Client: The target is an HNH endonuclease signature motif protein from Actinomycetes, possibly a single domain of it: SVPLDLGRKHRLVKPHQRRALIARDRGCAFPSCHLPPRWTDAHHVIHWKDGGPTDLHNLVLLCRRHHRVIHHSHWDIRMINGLPHFLPPSWLDHTRTPRRNTLHTQHL

The starting antibody Fv is: VH: EVQLVESGGGLVQPGGSLRLSCAASGFDIFDYDMHWVRQAPGKGLEWVASIKPYYGSTYYADSVKGRFTISADTSKNTAYLQMNSLRAEDTAVYYCAREEPPKGLDYWGQGTLVTVSS VL: DIQMTQSPSSLSASVGDRVTITCRASQSISSYLAWYQQKPGKAPKLLIYSASSLQSGVPSRFSGSRSGTDFTLTISSLQPEDFATYYCQQNYITPGTFGQGTKVEIK

Structure prediction before any mutation:
């Protein structure tokens, strides 16, 4: 089988990695977002241009809107216990408490 | 006003190639998922391929994987479907459609006919 | 891939009848299902999205509902212009698969 982590050899996320990300994130990982996997793609937490590997611990599913939020705001992504957490900008939450999307694992 | 106009369909022999175009107006295709959906004569709808130009990612139905390539030129606001190694079963009307979450395929073109026969 | 089983494949009804079309997903898709109408020689048109939300410009006689993995399109009082084929599509995961269609014929 193909390894789940592709390191720095491949920038592009492979289909088997996307399936694993869907199993972990189940949709857009940004807090309070309900969008299903169909409208997401994988985002490198540490950007490829900055040396970020194409590994599951450095990938998160985001919808287009929240991908833009990450790129154009002071939200940060931190992987805690293998799960994506989002740190809000200081002006929104001065403690920058990590937030996780739990909506995809609930009945809503 | 949102419009999608397909072109490039026609008659082609098995094994041949065609390139379909989907010219979009009234919105920027960079911000939307774009799809090709086909319908064989007298049959239902079959999804063929999609592109997420914002991400640069592409997706294909198993029936066309390796033979068809979807692409987008955001400077021309146009999506394309390059169809190679065409087979008789590829004969269909090919629709271009825009997808807006959470609505699915909210705007469709009028289709372009591709006929693959000897 | 998620299979969408649509029933019936065709039906005949009179103007004024209540018409019900069913679509069943092979696994959970939450409420991410769309319904389309296609008239002969025309492109499909979006009617319902997110299982029950009515697209702008669609008459209120159309409605959608969900019970688990079963989805229903209802036309409360069939009109002559509703003669068409109806398709469901799941929007949960790629590929966004279509049902096989239901042709509605007016008696």
């Amino acid at each position: 089988s193909v390894p789940l982590d592709l390191g720095r050899k491949h920038r592009l996320v492979k289909p088997h990695q996307r399936r694993a990300l869907i199993a972990r994130d189940r949709g857009c990982a940004f807090p309070s977002c309900h969008l299903p996997p169909r409208w997401t793609d994988a985002h490198h937490v540490i950007h490829w241009k900055d040396g970020g590997p194409t590994d599951l611990h450095n990938l998160v599913l985001l919808c287009r809107r929240h991908h833009r939020v990450i790129h154009h705001s002071h939200w940060d992504i931190r992987m805690i216990n293998g799960l994506p957490h989002f740190l809000p900008p200081s002006w929104l939450d001065h403690t920058r408490t990590p937030r996780r999307n739990t909506l995809h694992t609930q009945h809503l | 006003e949102v419009q999608l106009v397909e072109s490039g369909g026609g008659l082609v022999q098995p094994g041949g190639s065609l390139r379909l175009s989907c010219a979009a107006s009234g919105f920027d295709i960079f911000d939307y998922d774009m799809h090709w959906v086909r319908q064989a004569p007298g049959k239902g709808l079959e999804w063929v391929a999609s592109i997420k130009p914002y991400y640069g990612s592409t997706y294909y139905a198993d029936s066309v994987k390796g033979r068809f390539t979807i692409s987008a030129d955001t400077s021309k606001n146009t999506a394309y479907l390059q169809m190679n190694s065409l087979r008789a079963e590829d004969t269909a009307v090919y629709y271009c459609a825009r997808e807006e979450p959470p609505k699915g395929l909210d705007y469709w073109g009028q289709g372009t006919l591709v006929t693959v026969s000897s | 891939d998620i299979q969408m089983t649509q029933s019936p494949s065709s039906l005949s009804a009179s103007v004024g009848d209540r018409v019900t079309i069913t679509c069943r997903a092979s696994q959970s898709i939450s409420s991410y299902l769309a319904w389309y109408q296609q008239k002969p020689g025309k492109a499909p048109k979006l009617l319902i999205y997110s299982a029950s939300s009515l697209q702008s410009g669609v008459p209120s006689r159309f409605s959608g509902s969900r019970s688990g993995t079963d989805f229903t399109l209802t036309i409360s009082s069939l009109q002559p212009e509703d003669f068409a084929t109806y398709y469901c599509q799941q929007n949960y995961i790629t590929p966004g698969t279509f049902g096989q269609g239901t042709k509605v014929e007016i008696k």

Where does it sit?

Consultant: Across a target loop running from His34 to Thr40, the adjoining strand residue Asp41, and a helical patch bearing Arg64, His67 and Arg68. Antibody residues carry H: for heavy or L: for light, numbered sequentially along each chain; unprefixed residues are the target's. Every structure and binding verdict here is predicted, and none is measured.

CDR-H3 and the light chain meet the loop, around Arg38 and Trp39. H:Tyr54 and H:Tyr55 lie against His67, and H:Asp31 forms a salt bridge with Arg68.

Client: Does L:p.Gly96Gln, in CDR-L3, improve recognition of the target?

Consultant: No, predicted recognition worsens. The glycine only grazes Arg38, whereas glutamine packs against it, and L:Asn91 gains a backbone hydrogen bond there. But L:Tyr92 loses its backbone bond to Arg38 and its contact with Pro37, and L:Ile93 leaves Ile22. The added bulk may unsettle the loop. The starting sequence remains the working design.

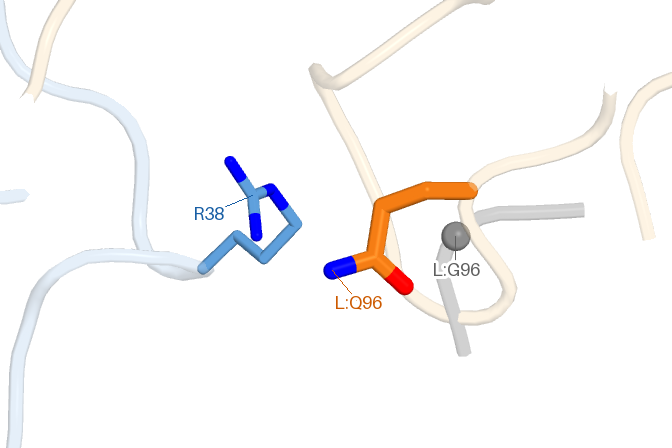
L:p.Gly96Gln beside Arg38, with the old side chain gray, the new one orange and the target's residues blue. The close-ups each come from a single predicted structure, whose polar contacts are dashed; the text counts only contacts that most of the models share.

Client: With H:p.Pro101Ser, in CDR-H3, is binding tightened or loosened?

Consultant: Seemingly neither, in the model. Proline rests on Leu35 and Trp39, and the smaller serine keeps only Trp39. New packing of H:Tyr59 on Arg18 and L:Asn91 on Arg38 may compensate. Proline stays.

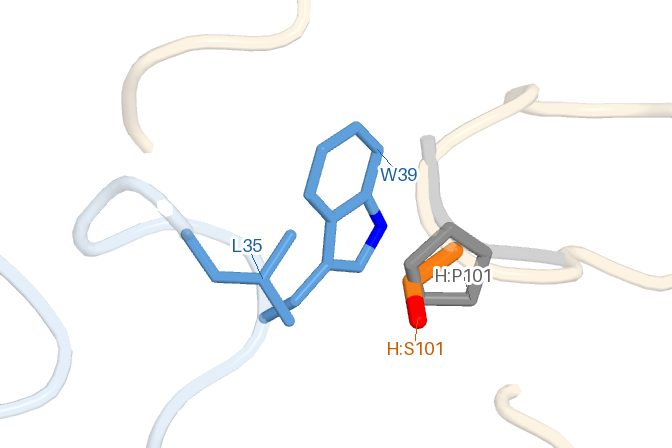
H:p.Pro101Ser with Leu35 and Trp39.

Client: Is the CDR-H1 variant H:p.Asp33Leu worth pursuing?

Consultant: No, it is predicted to bind far worse. The aspartate makes only glancing contact with Arg38 and Trp39, yet with leucine the complex cannot be placed reliably. Perhaps a negative charge near Arg38 matters, or the branched hydrophobe fits badly; the contacts cannot settle it. Aspartate stays.

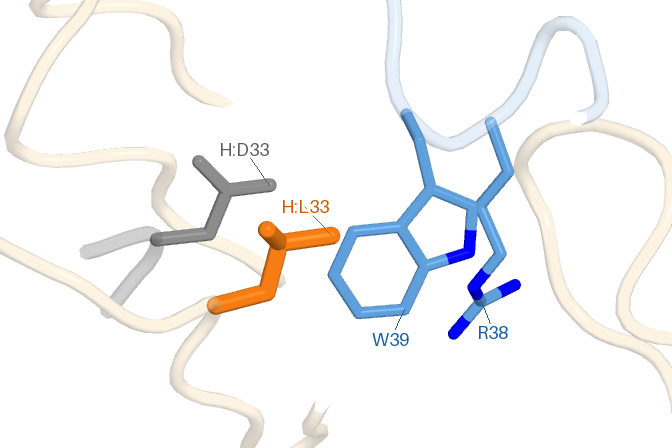
H:p.Asp33Leu with Arg38 and Trp39.

Client: Does L:p.Tyr32Arg, in CDR-L1, help or hurt?

Consultant: It hurts badly, by prediction. The tyrosine hydrogen-bonds to the backbone of His34 and lies against Pro36 and Trp39. With arginine, no trustworthy arrangement emerges. A flexible cation is probably a poor replacement for a flat ring here, especially on an arginine-rich target. Tyrosine stays.

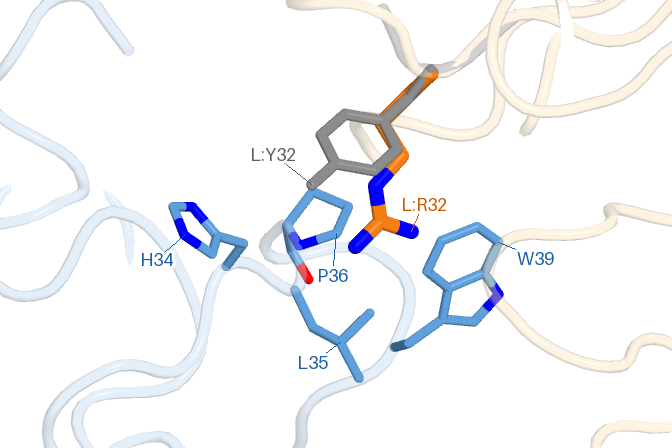
L:p.Tyr32Arg, laid onto the earlier design's pose, with His34, Leu35, Pro36 and Trp39.

Client: What does H:p.Glu99Tyr, in CDR-H3, do to binding?

Consultant: It greatly weakens predicted binding. Glutamate forms a salt bridge with Arg38 and both hydrogen-bonds to and packs against Trp39. The tyrosine variant has no dependable binding mode, plausibly because it removes the charge and puts a large ring in its place. It is dropped.

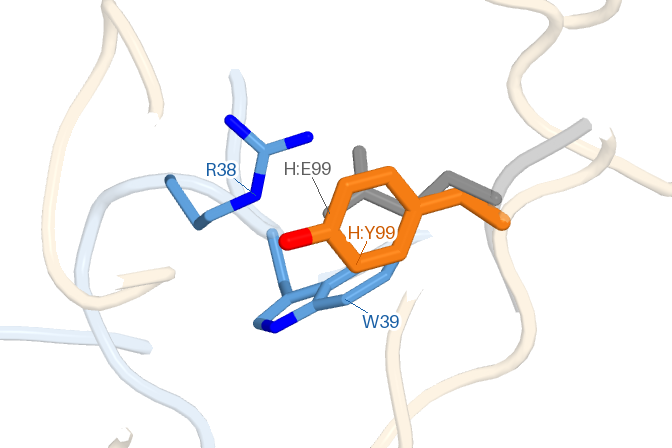
H:p.Glu99Tyr with Arg38 and Trp39.

Client: Does L:p.Tyr92Leu, in CDR-L3, improve recognition?

Consultant: No; modelled recognition is essentially unaffected. Leucine gives up the ring's packing on Pro36 and Pro37 but retains the backbone-to-backbone hydrogen bond with Arg38. Elsewhere, L:Asn91 settles against Arg38 and L:Tyr32 comes off Trp39. The main chain may matter more than the ring here. The working design keeps tyrosine.

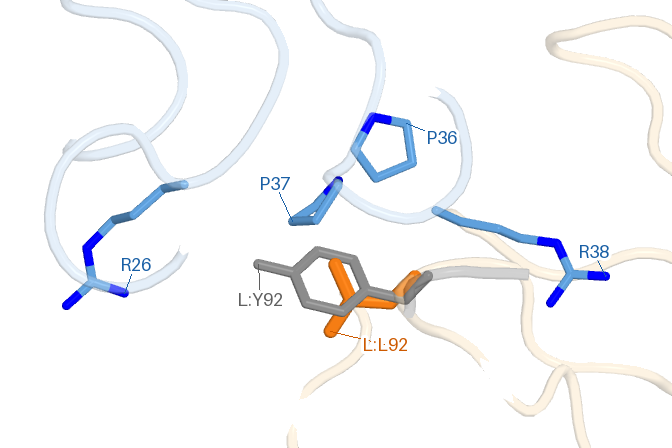
L:p.Tyr92Leu with Arg26, Pro36, Pro37 and Arg38.

Client: With L:p.Thr94Tyr, in the same loop, is binding tightened or loosened?

Consultant: Tightened, by the look of the prediction. Threonine hardly reaches Arg38, while tyrosine packs against it. A larger side chain can cover arginine's long, flat surface, which apparently outweighs the loss of the hydrogen bond from H:Tyr59 to Asp41. This substitution joins the working design.

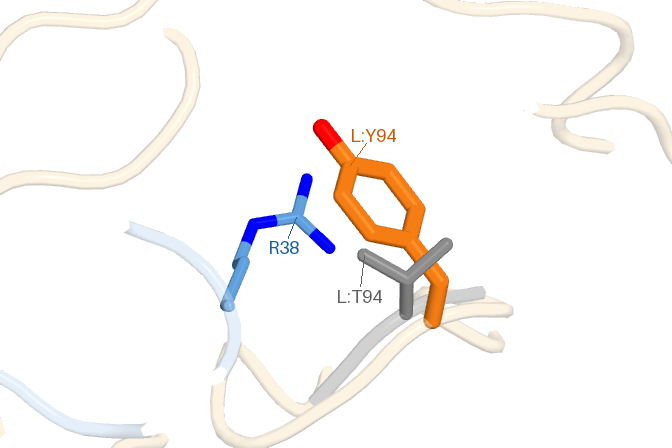
L:p.Thr94Tyr with Arg38.

Client: Is L:p.Ser28Asn, in CDR-L1, worth pursuing?

Consultant: Not for binding, which is predicted to be about the same. Serine brushes Leu108 and asparagine brushes His107, at the target's C-terminal end. Swapping small polar residues at the rim probably changes too little to matter. Serine stays.

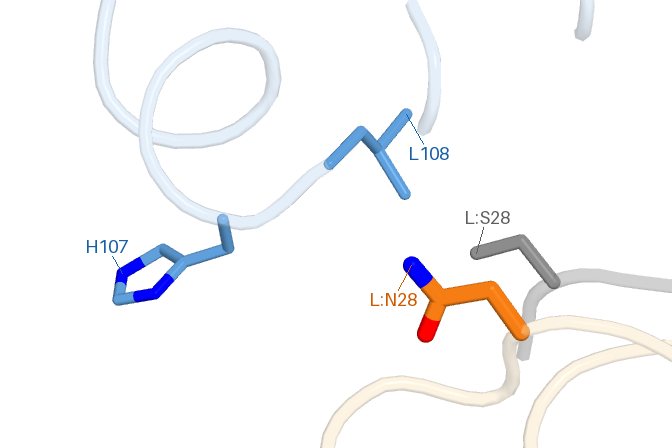
L:p.Ser28Asn with His107 and Leu108.

Client: Does L:p.Tyr94Ser help or hurt?

Consultant: It hurts predicted binding. The tyrosine's packing on Arg38 shrinks to a faint touch, as with the original threonine. That supports the idea that this position needs enough size to reach the arginine, and that a hydroxyl alone is insufficient. Tyrosine stays.

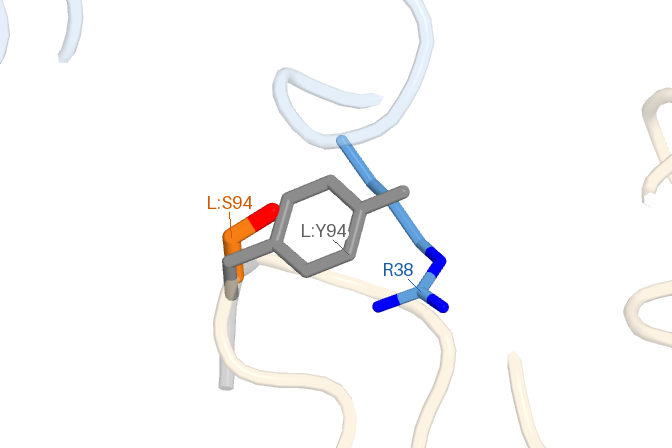
L:p.Tyr94Ser with Arg38.

Client: What does H:p.Glu99Asp do to binding?

Consultant: It strengthens binding in the model. Aspartate, one methylene shorter, keeps the salt bridge to Arg38 and the hydrogen bond and packing with Trp39. It no longer packs on Arg38, but L:Asn91 now does, and hydrogen-bonds to it as well. Together with the tyrosine result, this suggests a site for a compact acid that leaves its neighbours room. Aspartate is carried forward.

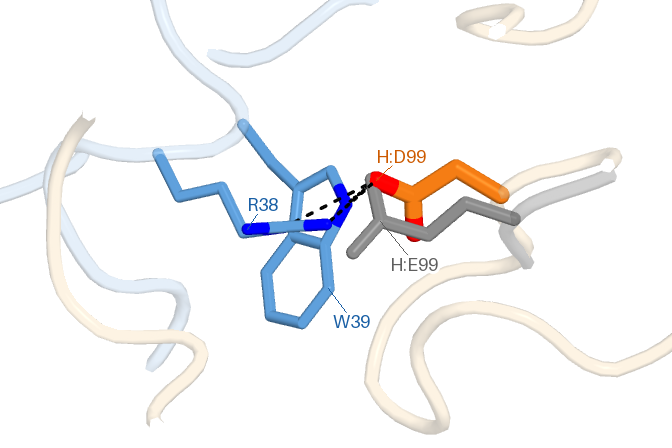
H:p.Glu99Asp with Arg38 and Trp39.

Client: Does L:p.Gly96Glu improve recognition?

Consultant: No; predicted recognition is about level. Unlike glycine, glutamate packs on Arg38 and forms a salt bridge with it, and H:Tyr59 gains a hydrogen bond to Arg18. However, L:Asn91 loses its bond to Arg38. The charge may just repay the cost of bulk, as neutral glutamine did not, though that trial had a different background. Glycine stays.

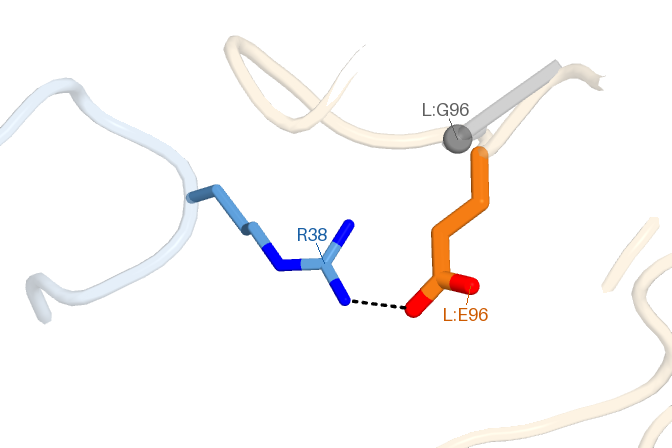
L:p.Gly96Glu with Arg38.

Client: With H:p.Tyr55Phe, in CDR-H2, is binding tightened or loosened?

Consultant: Tightened, as modelled. Tyrosine packs on Asp41 and His67 and hydrogen-bonds to the backbone of Leu62, Cys63 and Arg64. Phenylalanine lacks the hydroxyl and loses those bonds, but extends its packing to Cys63 and Arg64. Burying a hydroxyl means stripping away water, so the plain ring may sit more comfortably. It enters the working design.

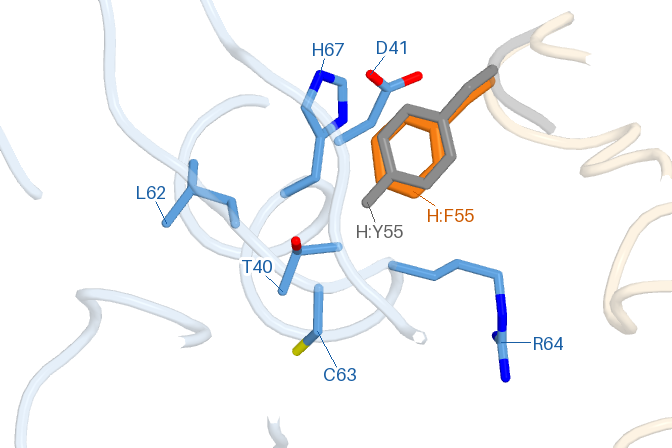
H:p.Tyr55Phe with Thr40, Asp41, Leu62, Cys63, Arg64 and His67.

Client: Is H:p.Lys103Gly, in CDR-H3, worth pursuing?

Consultant: No, it is expected to bind worse. Both residues only skim Trp39, so direct contact explains little. The hydrogen bond from L:Asn91 to Arg38 disappears, and glycine may make CDR-H3 too flexible to hold its surroundings in place. Lysine stays.

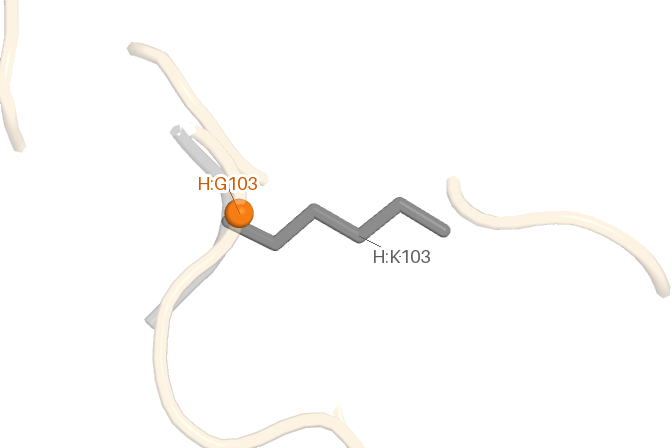
H:p.Lys103Gly, with no target residue close enough to be drawn.

Client: Does L:p.Tyr94Leu help or hurt?

Consultant: Neither, according to the prediction. Leucine packs on Arg38 as tyrosine does, and L:Gln90 gains a backbone hydrogen bond to that arginine. Set beside serine and threonine, this points to bulk as the requirement, with an aromatic ring optional. The working design retains tyrosine.

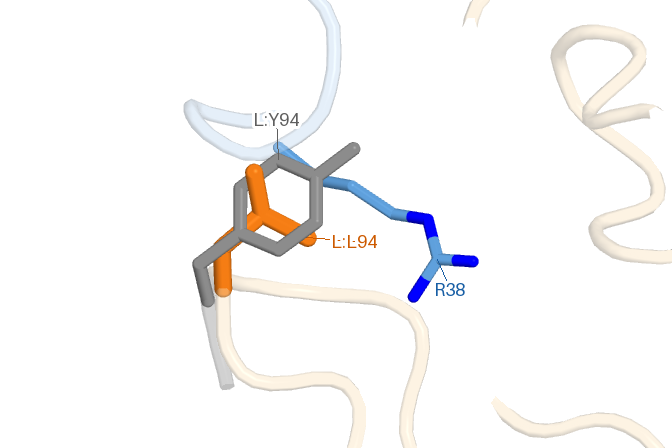
L:p.Tyr94Leu with Arg38.

Client: What does H:p.Pro102Arg, in CDR-H3, do to binding?

Consultant: It weakens computed binding. In the working design this proline makes only marginal contact with Leu35 and Trp39, and arginine does no more. L:Asn91 again loses its bond to Arg38. Lost loop rigidity or added positive charge could be responsible, but the contacts do not distinguish them. Proline stays.

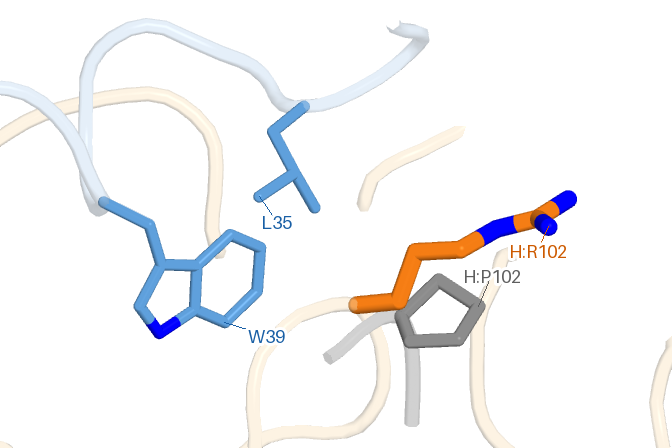
H:p.Pro102Arg with Leu35 and Trp39.

Client: Which design comes out best overall?

Consultant: The one combining L:p.Thr94Tyr, H:p.Glu99Asp and H:p.Tyr55Phe. It is predicted to bind far better than the start, with a confidently modelled interface. Its sequence is: VH: EVQLVESGGGLVQPGGSLRLSCAASGFDIFDYDMHWVRQAPGKGLEWVASIKPYFGSTYYADSVKGRFTISADTSKNTAYLQMNSLRAEDTAVYYCARDEPPKGLDYWGQGTLVTVSS VL: DIQMTQSPSSLSASVGDRVTITCRASQSISSYLAWYQQKPGKAPKLLIYSASSLQSGVPSRFSGSRSGTDFTLTISSLQPEDFATYYCQQNYIYPGTFGQGTKVEIK

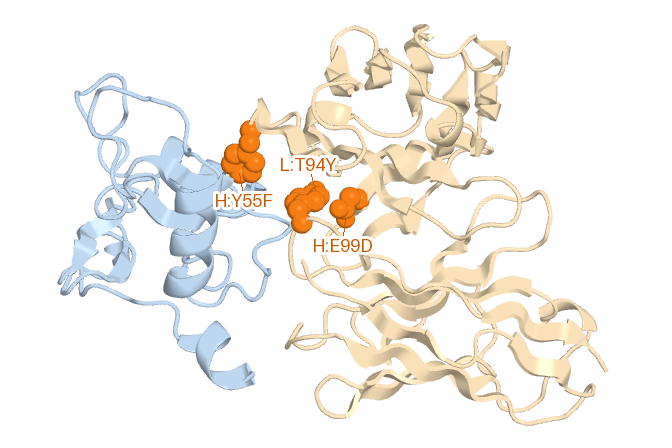
The whole final complex, with the target pale blue, the binder pale orange and side chains that differ from the start as orange spheres.

Client: So what does this target want from a binder?

Consultant: The predictions favor close attention to Arg38 and Trp39. That means a short acid at H:99, a bulky side chain such as tyrosine or leucine at L:94, and tyrosine at L:32 against Pro36 and Trp39. L:Asn91 and the backbone of L:92 add hydrogen bonds to Arg38, and H:Lys52 bonds to its backbone.

On the other patch, they favor phenylalanine over tyrosine at H:55. H:Tyr54 against the helix, H:Asp31 paired with Arg68 and H:Ser57 bonded to Asp41 persist in the final model, though no trial tests them. L:28, L:92 and H:101 tolerate the substitutions tried.

They argue against replacing the acids at H:33 and H:99 with leucine and tyrosine respectively, putting arginine at L:32 or H:102, shrinking L:94, or placing glutamine at L:96. Even residues that scarcely meet the target, such as H:Asp33, H:Pro102 and H:Lys103, appear best left in place.